An antibody against this site on the transcriptional activator TipA, from a Bacillota bacterium, faces a chemically mixed surface. Helices and loops present acidic, basic and nonpolar side chains close together, and any polar group buried on binding needs a partner to replace the water it loses.

Target sequence: MTNKEKFEGFKQKLIDDNEKKYGKEIREKYGEDTVNKSNAKMMNLTEEQYEKMIQVGKELEETLAEAFKTGDPAGELAQKAADLHKQWLGFSWPQYNKEAHAGLAQMYVEDERFTAYYDKEQPGTAEFLRDAIFIYTGMEK

Starting antibody Fv: VH: QVQLLQSGAELVRPGSSVKISCKASGYTFRSHSIHWVKQRPGQGLEWIGQIYISSGAAHYNGNFRDKATLTADKSSSTAYMHLSSLTSEDSAVYFCARRLIGANALAYWGQGTLVTVSA VL: DIQMTQSPASLSVSVGETVTITCRASENINNQLIWYQQKQGKSPQLLVYAASKLADGVPSRFSGSGSGTQYSLKINSLQSEDFGSYYCQHSYYAQWTFGAGTKLEIK

Co-folded model of the target and the binder:
Amino acid sequence: MTNKEKFEGFKQKLIDDNEKKYGKEIREKYGEDTVNKSNAKMMNLTEEQYEKMIQVGKELEETLAEAFKTGDPAGELAQKAADLHKQWLGFSWPQYNKEAHAGLAQMYVEDERFTAYYDKEQPGTAEFLRDAIFIYTGMEK
Amino acid sequence: QVQLLQSGAELVRPGSSVKISCKASGYTFRSHSIHWVKQRPGQGLEWIGQIYISSGAAHYNGNFRDKATLTADKSSSTAYMHLSSLTSEDSAVYFCARRLIGANALAYWGQGTLVTVSA
Amino acid sequence: DIQMTQSPASLSVSVGETVTITCRASENINNQLIWYQQKQGKSPQLLVYAASKLADGVPSRFSGSGSGTQYSLKINSLQSEDFGSYYCQHSYYAQWTFGAGTKLEIK
């Protein structure tokens, strides 16, 4: 099995795991076509693009941790974290939409599985990121 | 419509404690933090702290770190503030408030709870 | 900590006059400035956020302005229902700090 074939299998497993865990809820929220297009975009990522996505995700986590210490979701670090989150979504989202970005951020707080992901090191981080993204997108609620 | 309904006035003795409730309605309780604010008679506003409902994590003004404890019960949509070791300095009206998401502004306020600490 | 200096501490004015209340921050707070009105015996009410955005239902005679370290709330053509206390607030670095307040009394 070539390295390319191992990578394609790895991506397929990630998509299958995500579908198993979240697929029903995400399709109900965003629609079948949107989810299928996002999964196809993920499968089309090259190894270089995938490595970049991981790098952006790591930078997001580091920036968000520092921003959370400031407690200011409107501050420079928190807004940088929101922008990194947008960049990270760009690897899977066919087209960026501010309302969809804010809607996803709201789900991070409303769905305990997403909350647990962001709160794994510091409780309250998911809500902080949601606040930062609402400011970033200009949405209010 | 967003509403925050606080528990009634408390008359308490020095050295005792009190627990104030703030029942929320008209929104998804777990997805919005609750803030607490103190106002002594005839004086200004002082921020006590906030609680992230989803996690239960709370952040405090340093002046209140050993005075106030913030908790929440998601099943009853109610936030609580426990004040300990009460003195006359703790006699005040206490407000709960919820922020407008997308701004650092307290858009929704409870009606206030008067706490009177009297020997 | 970022200090807030609110002035004046009190005003006695007549209906129809124009009033300006100011807040000065010890450091740049990047327009993260909020104004509240509190009538006697009532809860505070949000007037202005992000330095200049009016909250829903706030009359257009209220306006906020400023940037950096200097901010103002202006009330044009004062009405009798506008008396009460006014507070500025910032939340920079999770320091939810209120100004000392301005008591607005109507002659």

No laboratory measurement is involved: all structures and effects are computed. Numbering is sequential along each chain. Each mutant is compared with the parent sequence, the best design up to that point.

## Light-chain 32 and 49

The first mutant has glutamate in place of light-chain Gln32, which rests on target Ala74, and histidine in place of light-chain Tyr49, which packs against and hydrogen-bonds to target Glu140. Its predicted affinity is lower than the parent's. No reliable pose emerges, although added negative charge may suit this acidic neighborhood poorly.

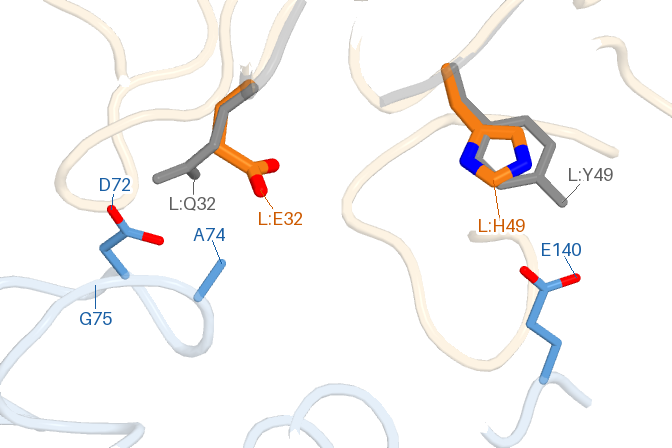
Glu32 and His49 laid onto the parent pose near target Ala74 and Glu140, with old side chains gray, new ones orange and target residues blue. Throughout, dashed lines are the polar contacts of just the one model drawn; the text goes by what most predictions agree on, which may be fewer bonds.

## Heavy-chain 30 and 33

Lysine replaces heavy-chain Arg30, which hydrogen-bonds to the backbone of target Val109 and Glu110, and arginine replaces heavy-chain Ser33, whose backbone bonds to target Glu127. Bearing these substitutions, the antibody is predicted to bind less strongly. Its placement is uncertain; arginine may be too bulky for so close an approach.

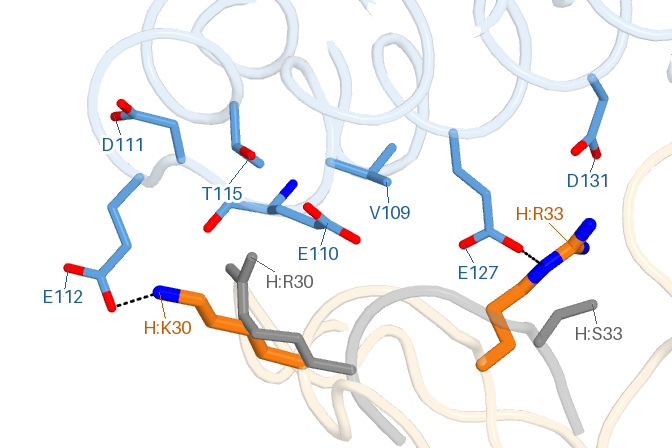
Lys30 and Arg33 with target Val109, Glu110 and Glu127.

## Heavy-chain 52 and 101

Lysine takes the place of heavy-chain Tyr52, which lies against target Phe68 and Glu127. Aspartate replaces heavy-chain Ile101, which packs against target Arg130, Phe134 and Lys141. Modelled binding gets much worse, with no dependable pose. Charging two packing residues plausibly sacrifices nonpolar contact.

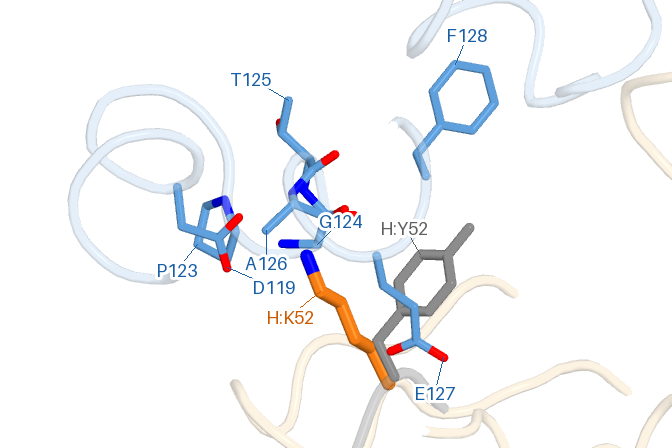
Lys52 laid onto the parent pose near target Pro123, Gly124 and Glu127.

## Heavy-chain 52 and 54

Glutamine in place of heavy-chain Tyr52 accompanies alanine in place of heavy-chain Ser54, which grazes target Val109, Thr115 and Glu127. Predicted affinity is severely compromised, and the complex is poorly defined. Glutamine may be unable to replace the ring's broad face against target Phe68.

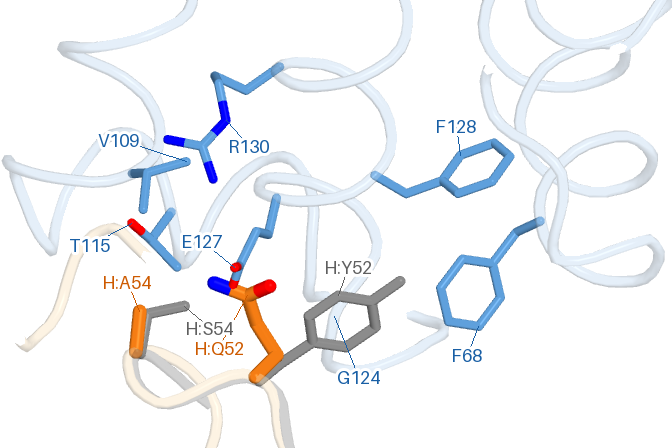
Gln52 and Ala54 laid onto the parent pose near target Phe68, Thr115 and Glu127.

## Heavy-chain 31 and 54

Threonine replaces heavy-chain Ser31, whose backbone bonds to target Arg130, and arginine replaces the lightly engaged heavy-chain Ser54. For this mutant, computed affinity declines. Both side chains grow, but without a credible pose, crowding remains a conjecture.

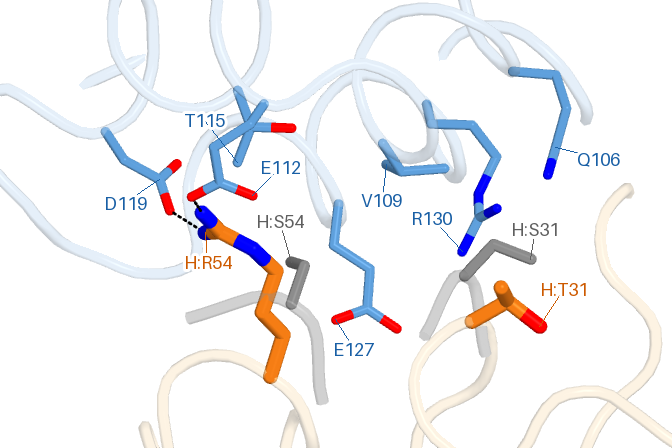
Thr31 and Arg54 with target Val109, Thr115 and Arg130.

## Heavy-chain 52 and 100

Leucine stands in for heavy-chain Tyr52 beside target Phe68, and threonine for heavy-chain Leu100, which brushes target Glu140 and Lys141. Predicted affinity is far below the parent's, and the pose is unresolved. Hydrophobicity alone seems insufficient at position 52, though every such test includes a second substitution.

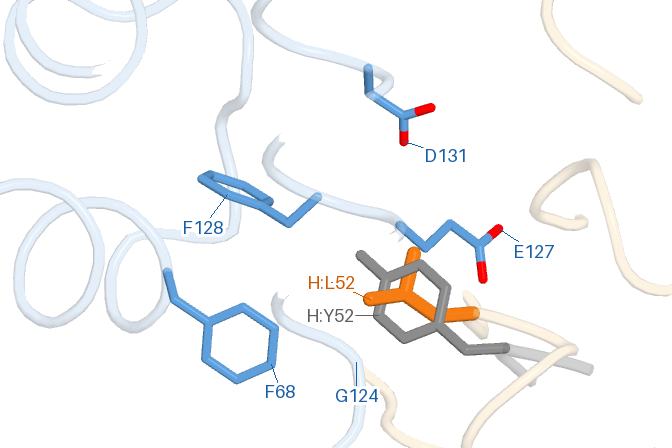
Leu52 with target Phe68 and Glu127.

## Heavy-chain 52 and light-chain 93

This mutant has tryptophan in place of heavy-chain Tyr52 and histidine in place of light-chain Tyr93, which skims target Thr70 and Asp72. The antibody is predicted to bind more strongly, and becomes the parent sequence.

The indole packs against target Pro123 and Gly124, while the histidine residue hydrogen-bonds to the backbone of target Lys69 and Thr70. Target Glu127 gains a hydrogen bond from heavy-chain Ser33 and a salt bridge from heavy-chain Arg99, although heavy-chain Ser55 loses its contacts. A broad ring probably suits the proline and glycine surface, but either substitution could account for the gain.

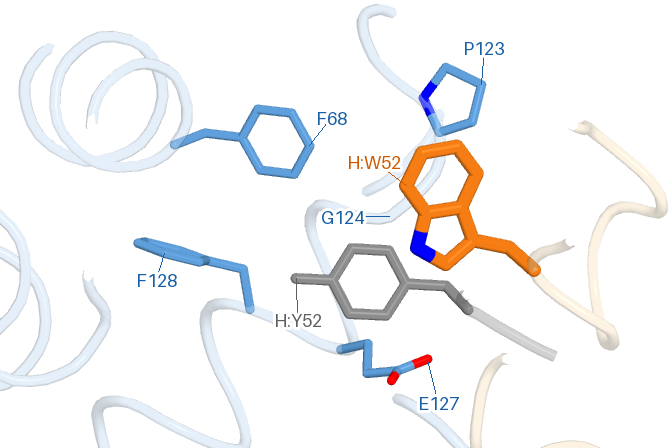
Trp52 with target Phe68, Pro123, Gly124 and Glu127.

## Heavy-chain 31 and light-chain 32

Asparagine replaces heavy-chain Ser31, which contacts target Val109 and Arg130, and arginine replaces light-chain Gln32, now hydrogen-bonded to target Asp72. Modelled binding gets worse. The asparagine reaches target Gln106, but the arginine only grazes target Ala74 and Ile135. The pose shifts and heavy-chain Ser33 loses both bonds to target Glu127, which may outweigh the new contacts.

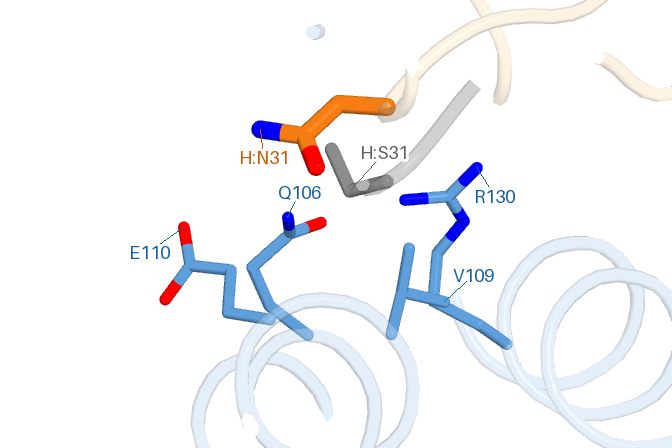
Asn31 with target Gln106, Val109 and Arg130.

## Heavy-chain 30 and 104, light-chain 92

Lysine replaces heavy-chain Arg30, which rests on target Glu110; arginine replaces heavy-chain Asn104, bonded to the backbone of target Gly71; and phenylalanine replaces light-chain Tyr92, marginally touching target Thr70. Predicted affinity is compromised.

The antibody docks differently, with the new arginine bridging to target Glu127, the phenylalanine against target Phe68 and Gln122, and the lysine without a stable partner. These contacts apparently fail to compensate for the original arrangement.

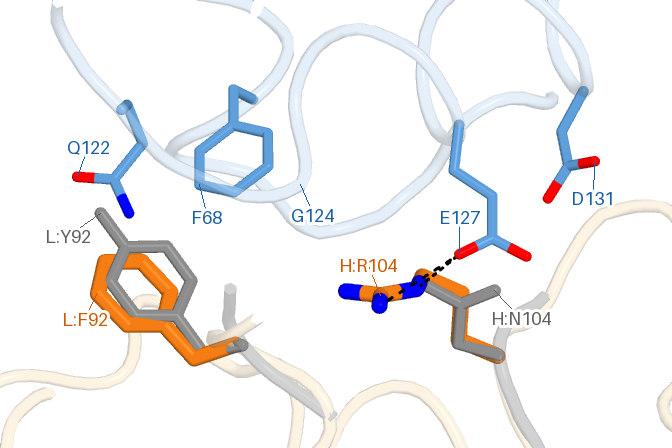
Arg104 and Phe92 near target Phe68, Gln122 and Glu127, with the parent laid onto the new pose.

## Heavy-chain 54 and 55, light-chain 92

Aspartate and phenylalanine replace heavy-chain Ser54 and Ser55, which lightly touch target Thr115 and Pro123, respectively. Phenylalanine also replaces light-chain Tyr92 beside target Thr70. Computed affinity declines steeply, and no trustworthy pose results. Repulsion between the aspartate and nearby target carboxylates is one possible cause.

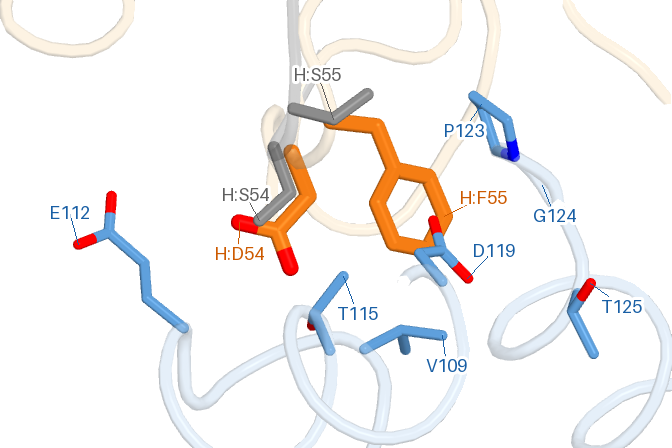
Asp54 and Phe55 laid onto the parent pose near target Glu112, Thr115, Asp119 and Pro123.

## Heavy-chain 31 and light-chain 92

Alanine takes the place of heavy-chain Ser31, against target Val109 and Arg130, and glutamine that of light-chain Tyr92, at the edge of target Thr70. Predicted affinity is higher, and this mutant becomes the parent sequence.

Both residues keep their predecessors' contacts, suggesting that the serine hydroxyl is dispensable. Heavy-chain Ile101 gains packing against target Lys141, while a salt bridge and a hydrogen bond disappear elsewhere. The contacts do not clearly explain the gain.

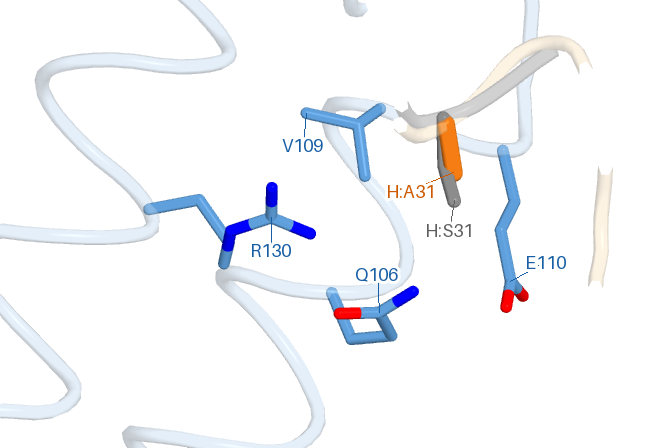
Ala31 with target Val109 and Arg130.

## Heavy-chain 54 and 57

Leucine replaces heavy-chain Ser54, near target Thr115, and glycine replaces heavy-chain Ala57, which packs against target Pro123. The antibody is predicted to bind with about the same strength, so the parent stays. Leucine covers target Glu110, Glu112 and Thr115, but glycine scarcely reaches the proline, and heavy-chain Leu100 and Ile101 lose packing against target Lys141. Gains and losses may cancel.

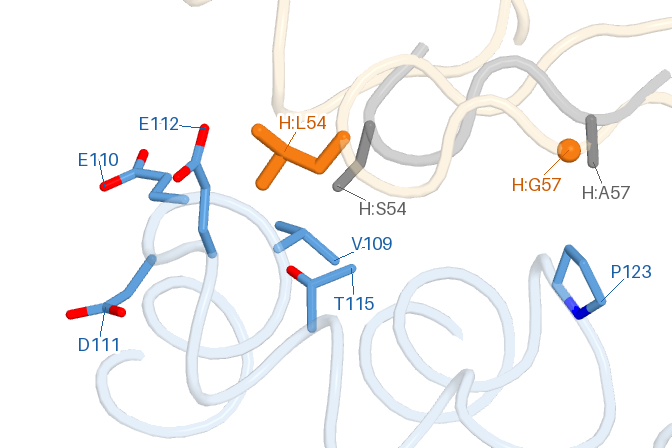
Leu54 and Gly57 with target Glu110, Glu112, Thr115 and Pro123.

## Heavy-chain 57 and 103, light-chain 94

Glycine again replaces heavy-chain Ala57 against target Pro123. Threonine replaces heavy-chain Ala103, which has no consistent partner, and glycine replaces light-chain Ala94, which brushes target Thr70 and Gly71. Modelled binding gets better, and all three substitutions enter the parent sequence.

The new residues make only slight contact, the threonine with target Asp131. Elsewhere, heavy-chain Ser54 packs against target Thr115, heavy-chain Lys74 pairs with target Glu112, and light-chain Asn30 bonds to target Asp72. The benefit may be indirect, through loop adjustment.

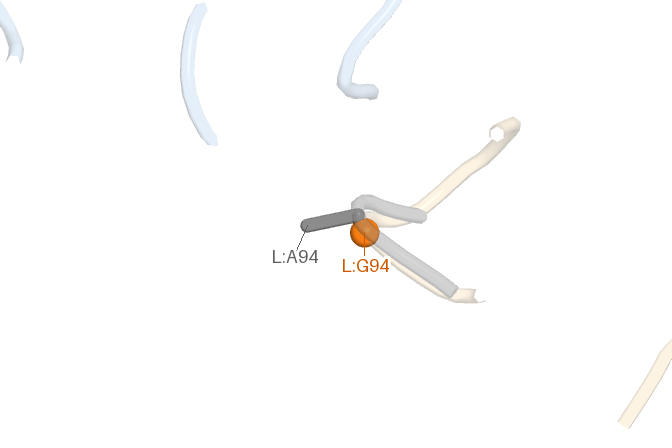
Light-chain Gly94, with no target residue close enough to be drawn.

## Heavy-chain 104 and light-chain 91

Isoleucine replaces heavy-chain Asn104, which hydrogen-bonds to the backbone of target Gly71, and threonine replaces light-chain Ser91, which grazes that glycine. Predicted affinity is compromised. Both new residues touch the target only lightly, and isoleucine's side chain cannot supply the hydrogen bond, a likely cost. Light-chain Asn30 and Asp56 also lose their links to target Asp72 and Lys141.

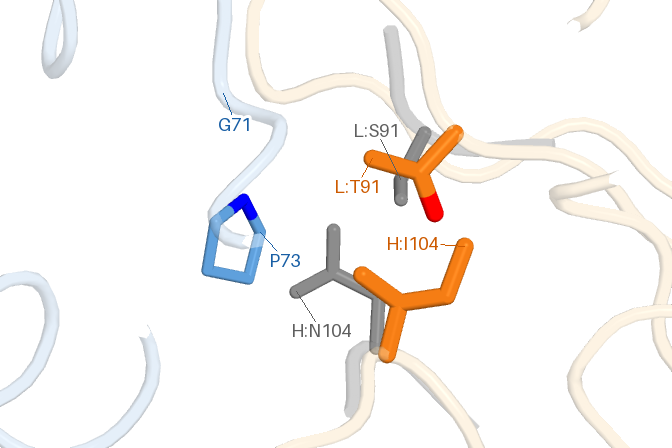
Ile104 and Thr91 with target Gly71 and Pro73.

## Heavy-chain 30 and 33

Lysine replaces heavy-chain Arg30, which packs against target Glu110 and bonds to its backbone. Threonine replaces heavy-chain Ser33, doubly hydrogen-bonded to target Glu127. Computed affinity declines sharply. These contacts all persist, but heavy-chain Trp52 and Ser54 lose packing against target Glu127 and Thr115. The added methyl may disturb its neighbors, though the contacts hardly explain so large an effect.

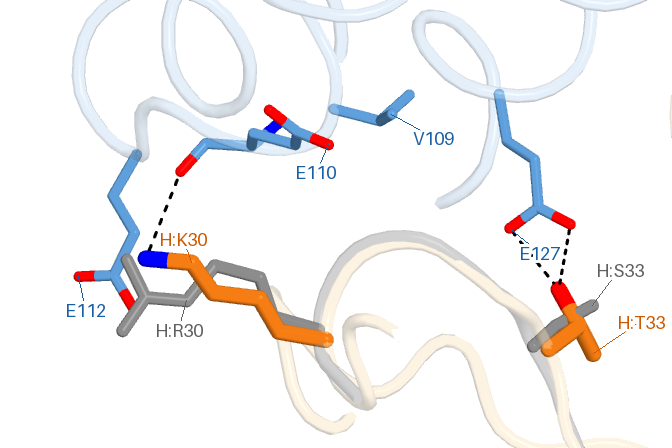
Lys30 and Thr33 with target Glu110 and Glu127.

## What the target asks of a binder

The best design is the thirteenth mutant, with a confidently modelled interface and predicted binding far better than at the start. It carries heavy-chain Ala31, Trp52, Gly57 and Thr103, and light-chain Gln92, His93 and Gly94.

Final sequence: VH: QVQLLQSGAELVRPGSSVKISCKASGYTFRAHSIHWVKQRPGQGLEWIGQIWISSGGAHYNGNFRDKATLTADKSSSTAYMHLSSLTSEDSAVYFCARRLIGTNALAYWGQGTLVTVSA VL: DIQMTQSPASLSVSVGETVTITCRASENINNQLIWYQQKQGKSPQLLVYAASKLADGVPSRFSGSGSGTQYSLKINSLQSEDFGSYYCQHSQHGQWTFGAGTKLEIK

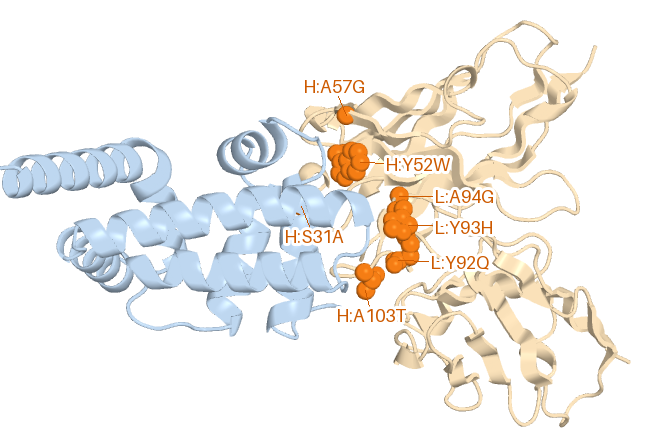
The final complex, with the target pale blue, the antibody pale orange and side chains that differ from the start as orange spheres.

The predictions favor a large aromatic residue at heavy-chain 52, covering target Phe68, Pro123, Gly124 and Glu127, and a nonpolar one at heavy-chain 101 against target Arg130, Phe134 and Lys141. Around these, heavy-chain Ser33 and Arg99 engage target Glu127, the arginine also pairing with target Asp131. Heavy-chain Arg30 and a small residue at 31 meet target Glu110 and Val109. The target stretch from Thr70 to Asp72 is served by hydrogen-bonding residues: heavy-chain Asn104 and light-chain Asn30, Gln92 and His93.

Because substitutions always come in combination, the cautions are provisional. The predictions disfavor nonaromatic residues at heavy-chain 52, larger ones at 31 and 33, lysine at 30, charge at 54 or 101, and loss of the amide at 104, as well as charge at light-chain 32.